Researcher: The target is a nucleotidyltransferase domain-containing protein from a Patescibacteria bacterium.

Target sequence: MAENILSKRQINNLVKRLAKKAREDKMPISRAFVFGSYARNKANKNSDLDLCFISPKFKDTIQVEAYLRTEICFFKNPEYNIPIDIVACRPREFQATAPLVYEIMEHGKEIKIK

Starting minibinder: SRSYRLSRRARRSLRFKAKPYSPEEAEEAREKIKEFIERAKEELRKSGGKSEQARRHVDFLEDMLRTLEELMKEQ

Modelled complex:
């Protein structure tokens, strides 16, 4: 029905909004990546948006992923009504020996959050 | 889709291998995820079941809870 391939600008805005909210909640994000089909310029209307967030301040990455996903749900922006997958990790976990991290390093695109 | 099979498996491996939970940490995480599930179900109920975003979020959180509970059994 609606065309739901997010632009790079919309993805950047989503990530920056999440970073602002996470900072306010004392979980500042230090790095963010898009990966998967969006990063490879192969997204279609059925593609998940895959995001990875990294911070030394994440205590429990399972809870961080749940938190971030819930915040998107409350943003109420219709353009974010697509499947969005979130991976949270700490810098120690962001090592190319993990297969997912290797994919993010090889094919992902970092989004500047400042 | 087939392009995401390895990525999905790798995501679960990264997500759950990074930190062994103590019993107290695991229970805290379980309780918090259940709280998020309740909030997402309330949003879905408010929409009369029509919010696809809320439905997908409930499914995500329930999968997360199931995976956490499987990890807790392995430890």
């Amino acid at each position: 029905m609606a065309e739901n391939i997010l632009s790079k600008r919309q993805i950047n805005n989503l990530v920056k909004r999440l970073a602002k909210k996470a900072r306010e909640d004392k979980m500042p994000i230090s790095r963010a990546f898009v990966f998967g089909s969006y990063a490879r310029n192969k997204a279609n209307k059925n593609s998940d948006l895959d995001l990875c967030f990294i911070s030394p301040k994440f205590k429990d990455t399972i809870q961080v992923e749940a938190y971030l996903r819930t915040e998107i749900c409350f943003f109420k922006n219709p353009e974010y009504n697509i499947p969005i997958d979130i991976v949270a990790c700490r810098p120690r976990e962001f090592q190319a020996t993990a297969p997912l991290v290797y994919e993010i390093m090889e094919h992902g695109k970092e989004i500047k959050i400042k | 889709s087939r392009s995401y099979r390895l990525s999905r498996r790798a995501r679960r491996s990264l997500r759950f291998k990074a930190k062994p939970y103590s019993p107290e940490e695991a229970e805290e995480a379980r309780e918090k995820i259940k709280e998020f599930i309740e909030r997402a179900k309330e949003e879905l109920r408010k929409s009369g079941g029509k919010s696809e975003q809320a439905r997908r979020h409930v499914d995500f959180l329930e999968d997360m809870l199931r995976t956490l509970e499987e990890l807790m059994k392995e430890q």

Modeller: All structures and outcomes here are computed predictions, with no experimental check.

Researcher: What does Ser7Tyr do in the binder?

Modeller: It is predicted to leave binding about the same. With either residue in this loop, the binder has no reliable placement on the target, so there are no contacts to interpret. The starting design remains the running best.

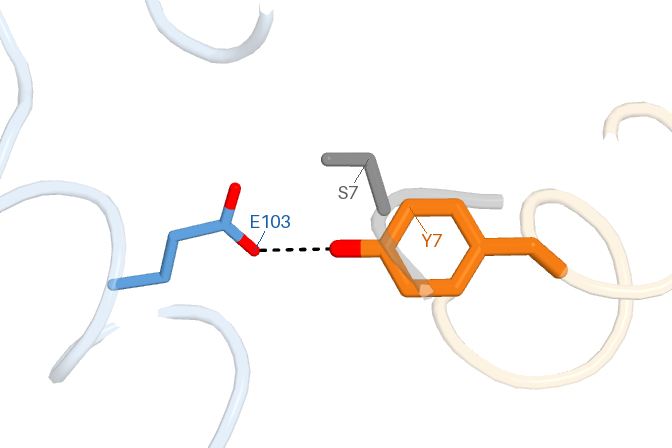
Ser7Tyr near target Glu103, with the old binder overlaid on the new pose, the old side chain gray, the new one orange and target residues blue. These views use one predicted model apiece and draw its polar contacts as dashes; only those that persist from model to model count as bonds in the text.

Researcher: What about Phe16Arg + Phe60Tyr + Lys73Arg?

Modeller: This variant is predicted to improve binding greatly and becomes the running best. The binder now has a defined position. Its Tyr60, in helix 3, lies against target Arg69 and Asp85 and hydrogen-bonds to the backbone of target Ile86. Neither new arginine makes a lasting contact. That points toward the tyrosine, though this variant alone cannot assign credit.

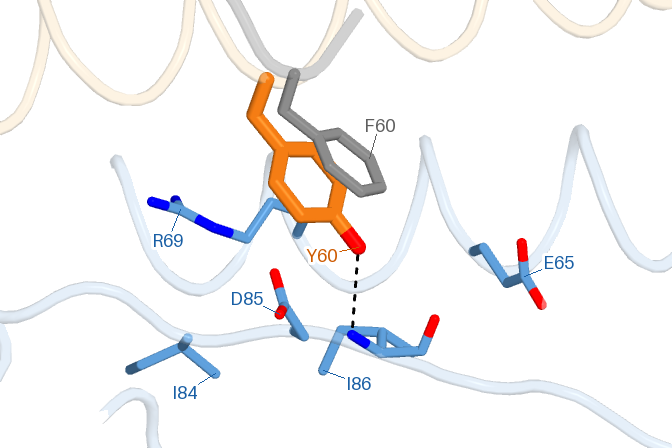
Phe60Tyr with target Glu65, Arg69, Ile84, Asp85 and Ile86.

Researcher: And Gln53Tyr?

Modeller: It is predicted to impair binding severely. In helix 3, the glutamine touches target Cys73 and hydrogen-bonds with Ile72 and Asn81. Tyrosine bonds to the backbone of target Ile72 and Cys73 and reaches Tyr80, but the Asn81 bond goes, and binder Tyr60 leaves target Asp85. The bulky ring may shift the helix, at a cost that new contacts cannot repay.

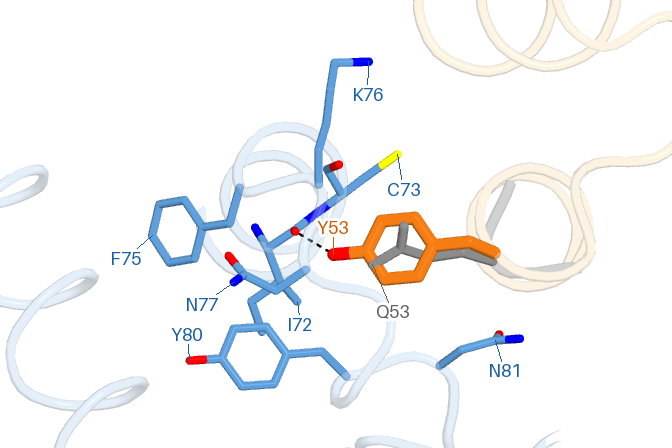
Gln53Tyr with target Ile72, Cys73, Tyr80 and Asn81.

Researcher: What happens with Tyr60Phe?

Modeller: This is predicted to impair binding, so Tyr60 stays. Phenylalanine still meets target Arg69 but loses the Asp85 contact and the Ile86 backbone bond. The residues differ only by a hydroxyl, which suggests that this group helps anchor the binder to the target's strand.

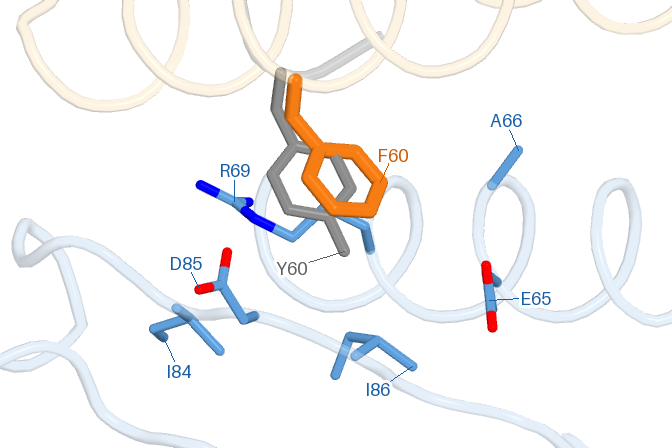
Tyr60Phe with target Arg69, Asp85 and Ile86.

Researcher: How does Glu52Leu + Gln53Asn + Leu68Ile fare?

Modeller: Predicted binding is essentially unchanged, as is the running best. Along helix 3, residue 52 trades target Asn81 for Met1, and residue 68 sits closer against target Ile62. Asn53 keeps the bond with target Asn81 while its other hydrogen bond moves from Ile72 to Cys73, so a shorter amide seems able to do similar work.

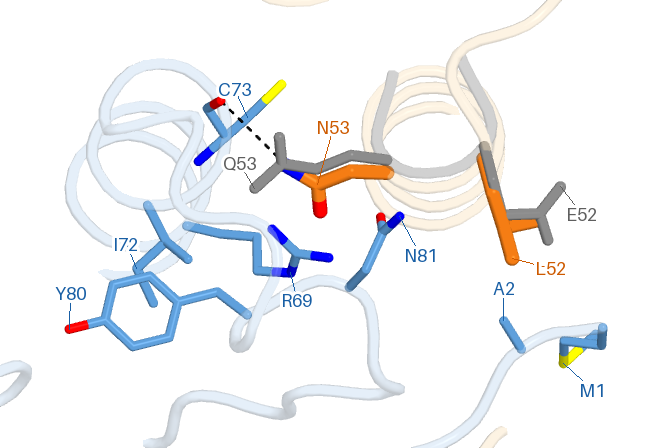
Gln53Asn and Glu52Leu with target Met1, Ile72, Cys73 and Asn81.

Researcher: What does Tyr21Lys do?

Modeller: It is predicted to improve binding and is carried forward. The tyrosine, in a binder loop, has no persistent contact, and the lysine sits near the like charge of target Arg92, which does not explain a gain. The benefit may be indirect: binder Arg11 gains a salt bridge to target Asp50 and a contact with Phe35, while binder Arg15 pairs with target Asp85.

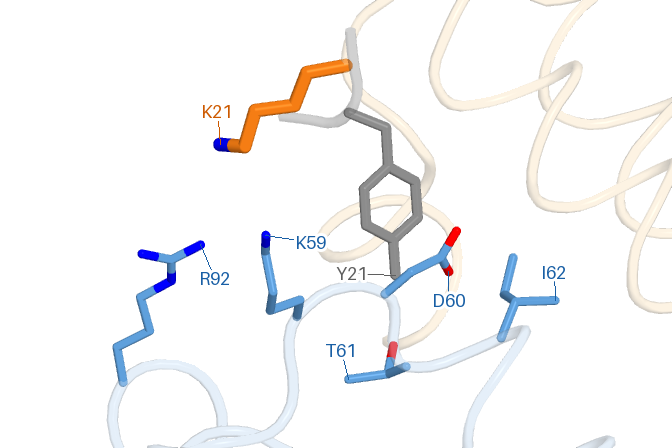
Tyr21Lys with target Lys59, Asp60, Thr61, Ile62 and Arg92.

Researcher: And Ala29Ile?

Modeller: This substitution is predicted to improve binding and joins the running best. In helix 2, alanine reaches only target Gln63, whereas isoleucine also covers Asp60 and Ile62. The branched hydrophobic side chain probably fills space beside the start of the target's helix. The gain comes even though binder Arg11 leaves target Phe35 and binder Arg15 loses a backbone bond to target Ile86.

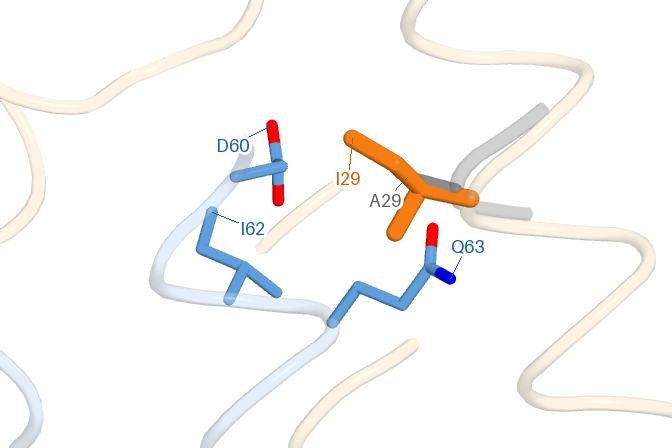
Ala29Ile with target Asp60, Ile62 and Gln63.

Researcher: What about Arg15Tyr + Glu52Met + Leu68Ala?

Modeller: Together they are predicted to impair binding sharply. In helix 1, Tyr15 replaces a salt bridge to target Glu65 with a hydrogen bond and packing against Glu65 and Ile62. Binder Arg11 switches from target Asp50 to Glu65. Residue 52 still only grazes target Asn81, and residue 68 loses its faint contact with target Ile62. Disrupted charge pairing is a plausible cause, but no substitution is isolated.

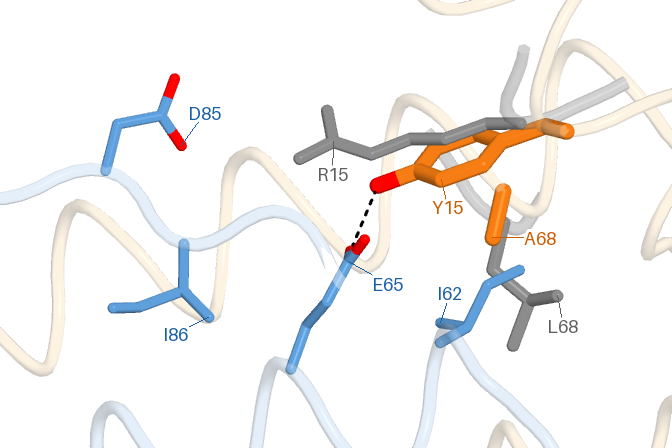
Arg15Tyr and Leu68Ala with target Ile62, Glu65, Asp85 and Ile86.

Researcher: How does Tyr60Phe behave in the present running best?

Modeller: Here it is predicted to impair binding greatly. The contacts with target Asp85 and Ile86 vanish again, and binder Met64 leaves target Glu65. New bonds elsewhere, including binder Arg39 to target Glu71, apparently cannot replace the hydroxyl.

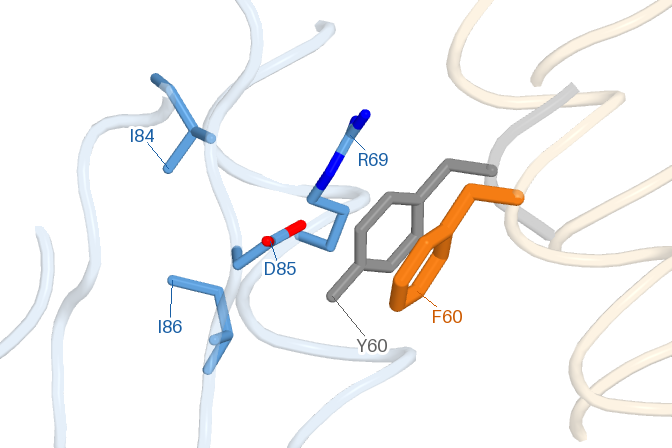
Tyr60Phe with target Arg69, Ile84, Asp85 and Ile86.

Researcher: And Arg39Asn?

Modeller: It is predicted to impair binding. Both residues touch target Phe74 from helix 2, so the contacts do not settle why. Arginine's long chain and flat, charged tip may cover an aromatic ring better than a short amide can.

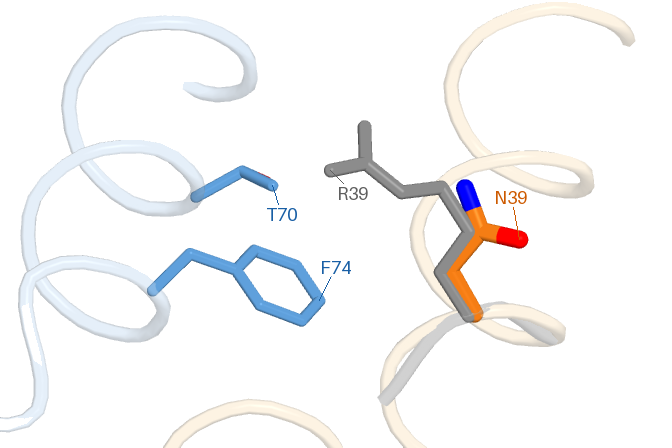
Arg39Asn with target Thr70 and Phe74.

Researcher: What does Gln53Leu do?

Modeller: It is predicted to make no real difference to binding, so glutamine stays. In the running best, the glutamine rests against target Lys76 and Asn81 and bonds to the backbone of Asn77. Leucine gives up that bond but keeps the packing and adds target Tyr80. Fit may matter more here than polarity.

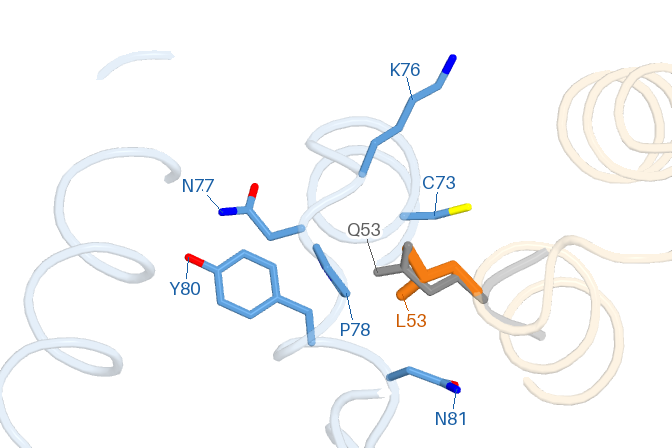
Gln53Leu with target Lys76, Asn77, Tyr80 and Asn81.

Researcher: How about Lys32Arg?

Modeller: Predicted binding holds steady, and the substitution is not kept. Either long, positive side chain lies along target Gln63 from helix 2, and arginine finds no new partner.

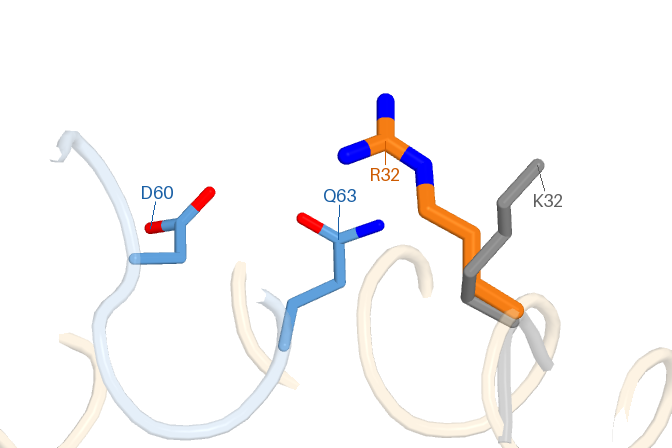
Lys32Arg with target Asp60 and Gln63.

Researcher: And Phe36Gly?

Modeller: That is predicted to impair binding heavily. The phenylalanine in helix 2 covers target Ala66, Tyr67 and Thr70, and glycine maintains none of those contacts. Removing the ring probably uncovers a largely hydrophobic patch, and glycine may also loosen the binder's helix.

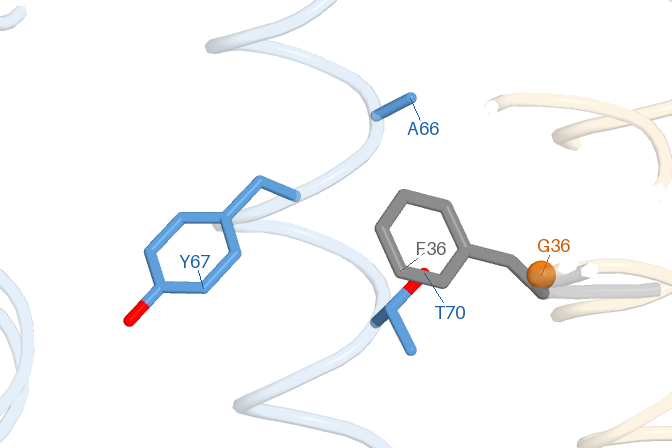
Phe36Gly with target Ala66, Tyr67 and Thr70.

Researcher: What comes of Ile33Val + Glu43Leu + Leu71Asp?

Modeller: The combination is predicted to impair binding. At position 43 in helix 2, leucine keeps the contact with target Phe74 but cannot form glutamate's salt bridge to Lys76. Binder residues 33 and 71 lose their light touch on target Ile62. The missing bridge may matter, though the smaller valine or the added charge could contribute too.

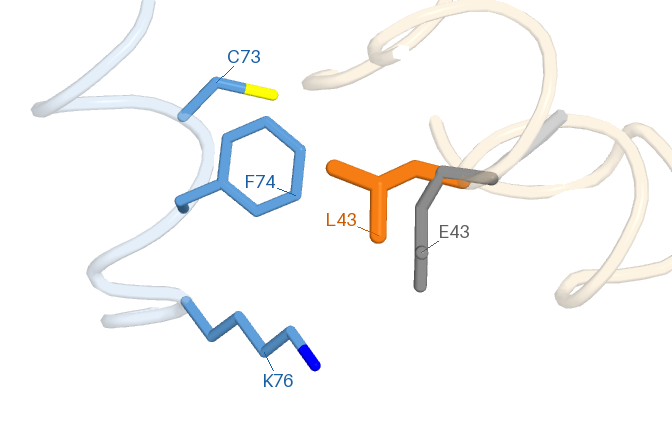
Glu43Leu with target Cys73, Phe74 and Lys76.

Researcher: What about Tyr4His + Ile29Tyr + Lys32Ser?

Modeller: This variant is predicted to impair binding substantially. Residue 4, in a loop, stops brushing target Ser37 and Asp48. Tyr29 keeps target Asp60 and Gln63 but misses Ile62, while Ser32 adds a hydrogen bond to Gln63. Binder Arg56 and Tyr60 also lose contact with target Pro83 and Asp85, respectively. A poor fit at position 29 is one possible cause among several.

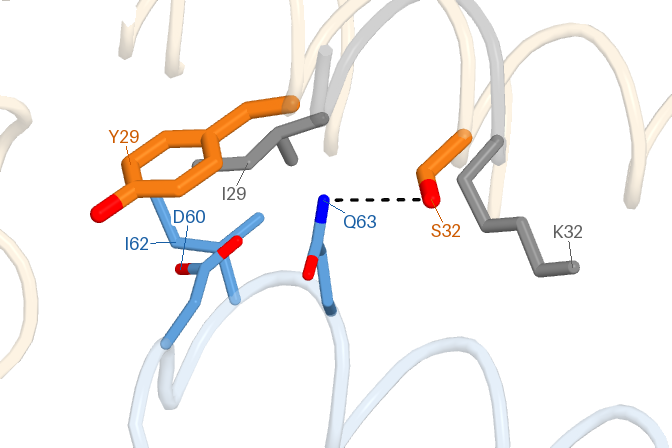
Ile29Tyr and Lys32Ser with target Asp60, Ile62 and Gln63.

Researcher: And Ile29Met?

Modeller: It is predicted to impair binding severely. Methionine still meets target Ile62 and Gln63 but loses Asp60, a small change for so large an effect. Hydrophobicity alone seems insufficient, and isoleucine's compact, branched shape may be what suits the site.

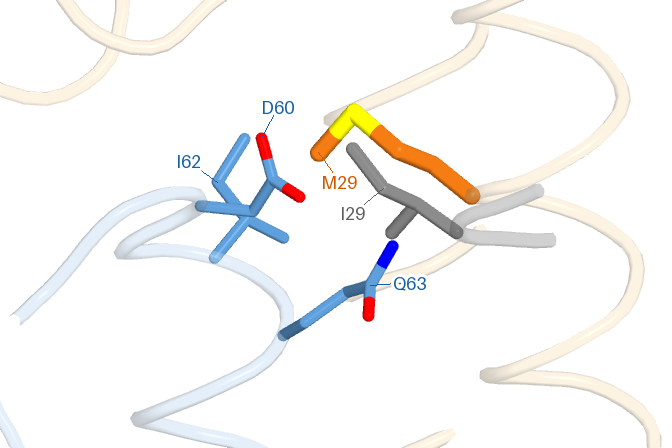
Ile29Met with target Asp60, Ile62 and Gln63.

Researcher: What does Gln53Lys do?

Modeller: Lysine is predicted to impair binding greatly. It leaves glutamine's partners, target Lys76, Asn77 and Asn81, for Phe74 and Tyr80. Binder Arg39 moves from target Phe74 to Glu71, and binder Glu43 loses its salt bridge to target Lys76. Like tyrosine, this longer side chain seems to disturb the wider interface, perhaps here through repulsion from target Lys76.

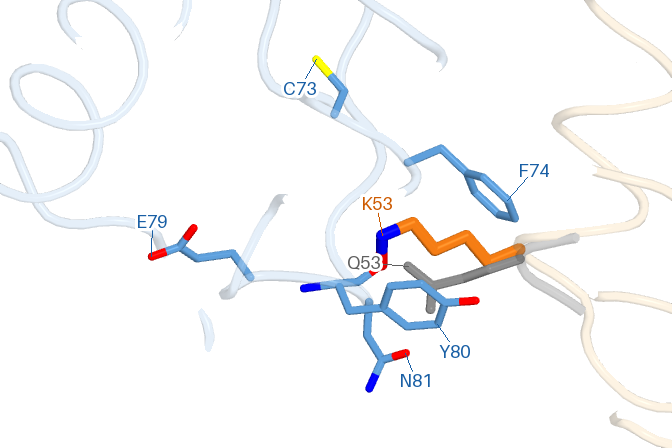
Gln53Lys with target Cys73, Phe74, Tyr80 and Asn81, with the old binder overlaid on the new pose.

Researcher: How does Arg11Lys fare?

Modeller: Binding is predicted to stay much the same, so arginine remains. From helix 1, either residue forms salt bridges with target Asp50 and Asp85 and touches Leu100. Lysine's extra contacts with target Phe35 and Val87 bring no clear gain, suggesting that the shared positive charge is what counts.

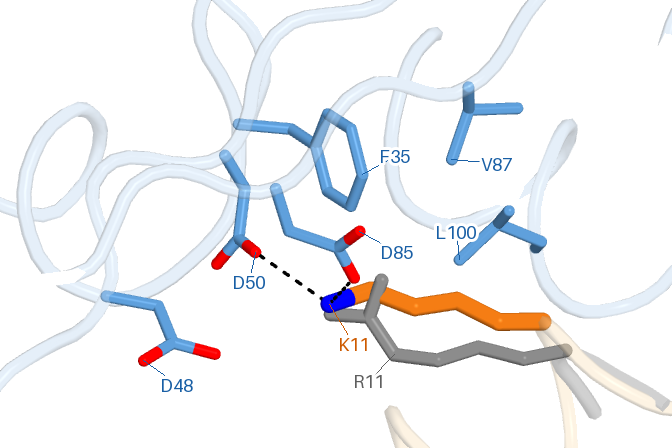
Arg11Lys with target Phe35, Asp50, Asp85, Val87 and Leu100.

Researcher: And Lys32Ile + Glu52Asp + Tyr60Val?

Modeller: These substitutions are predicted to impair binding sharply. Residue 32 still touches target Gln63, and residue 52 stays peripheral. Val60 keeps target Arg69 but loses Asp85 and the Ile86 backbone bond. That echoes Tyr60Phe and makes position 60 the likeliest cause, although it is not isolated here.

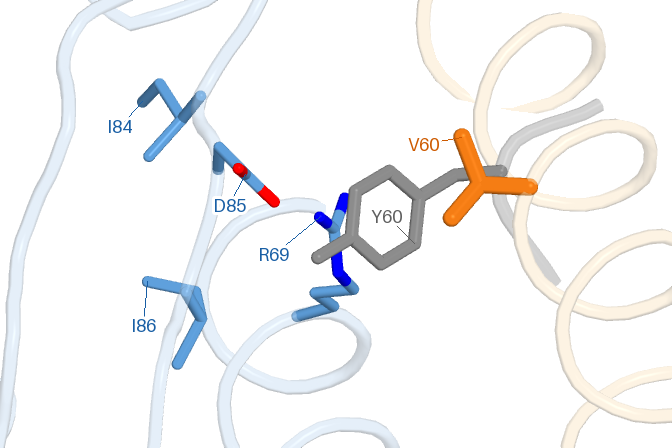
Tyr60Val with target Arg69, Asp85 and Ile86.

Researcher: Which design is best overall?

Modeller: The one carrying Phe16Arg + Tyr21Lys + Ala29Ile + Phe60Tyr + Lys73Arg. It is predicted to improve binding greatly over the start, with a confidently modelled interface.

Its sequence: SRSYRLSRRARRSLRRKAKPKSPEEAEEIREKIKEFIERAKEELRKSGGKSEQARRHVDYLEDMLRTLEELMREQ

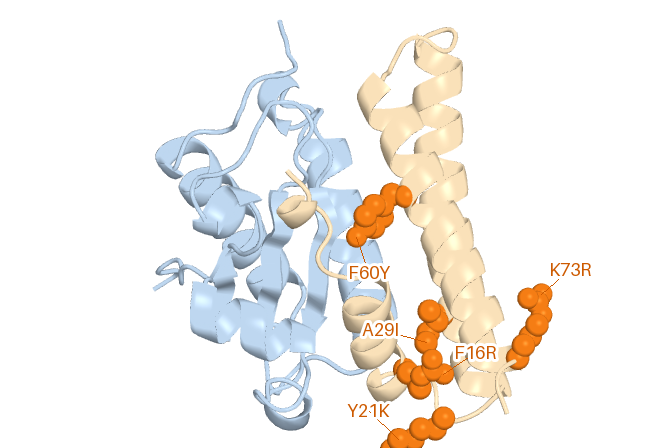
The final complex, with the target pale blue, the binder pale orange and side chains that differ from the start as orange spheres.

Researcher: What does this target want from a binder?

Modeller: The predictions favor tyrosine at binder position 60, bonding to the backbone of target Ile86, along with isoleucine at 29 beside target Ile62 and phenylalanine at 36 over the target's helix. Binder His57, Leu61 and Met64 also line that helix, and binder Arg56 pairs with target Glu3, though none of these is varied.

Around this core, they favor a positive residue at binder position 11 for target Asp50 and Asp85, and arginine at 39 against target Phe74. Binder Arg15 and Glu43 appear to suit target Glu65 and Lys76, respectively, but that evidence comes from combined substitutions. Lysine is preferred to tyrosine at binder position 21, probably for indirect reasons. Position 32 accepts lysine or arginine, and 53 accepts glutamine, leucine and probably asparagine.

The predictions argue against removing the binder's hydroxyl at 60 or its ring at 36, shortening 39 to asparagine, placing methionine at 29, and putting tyrosine or lysine at 53.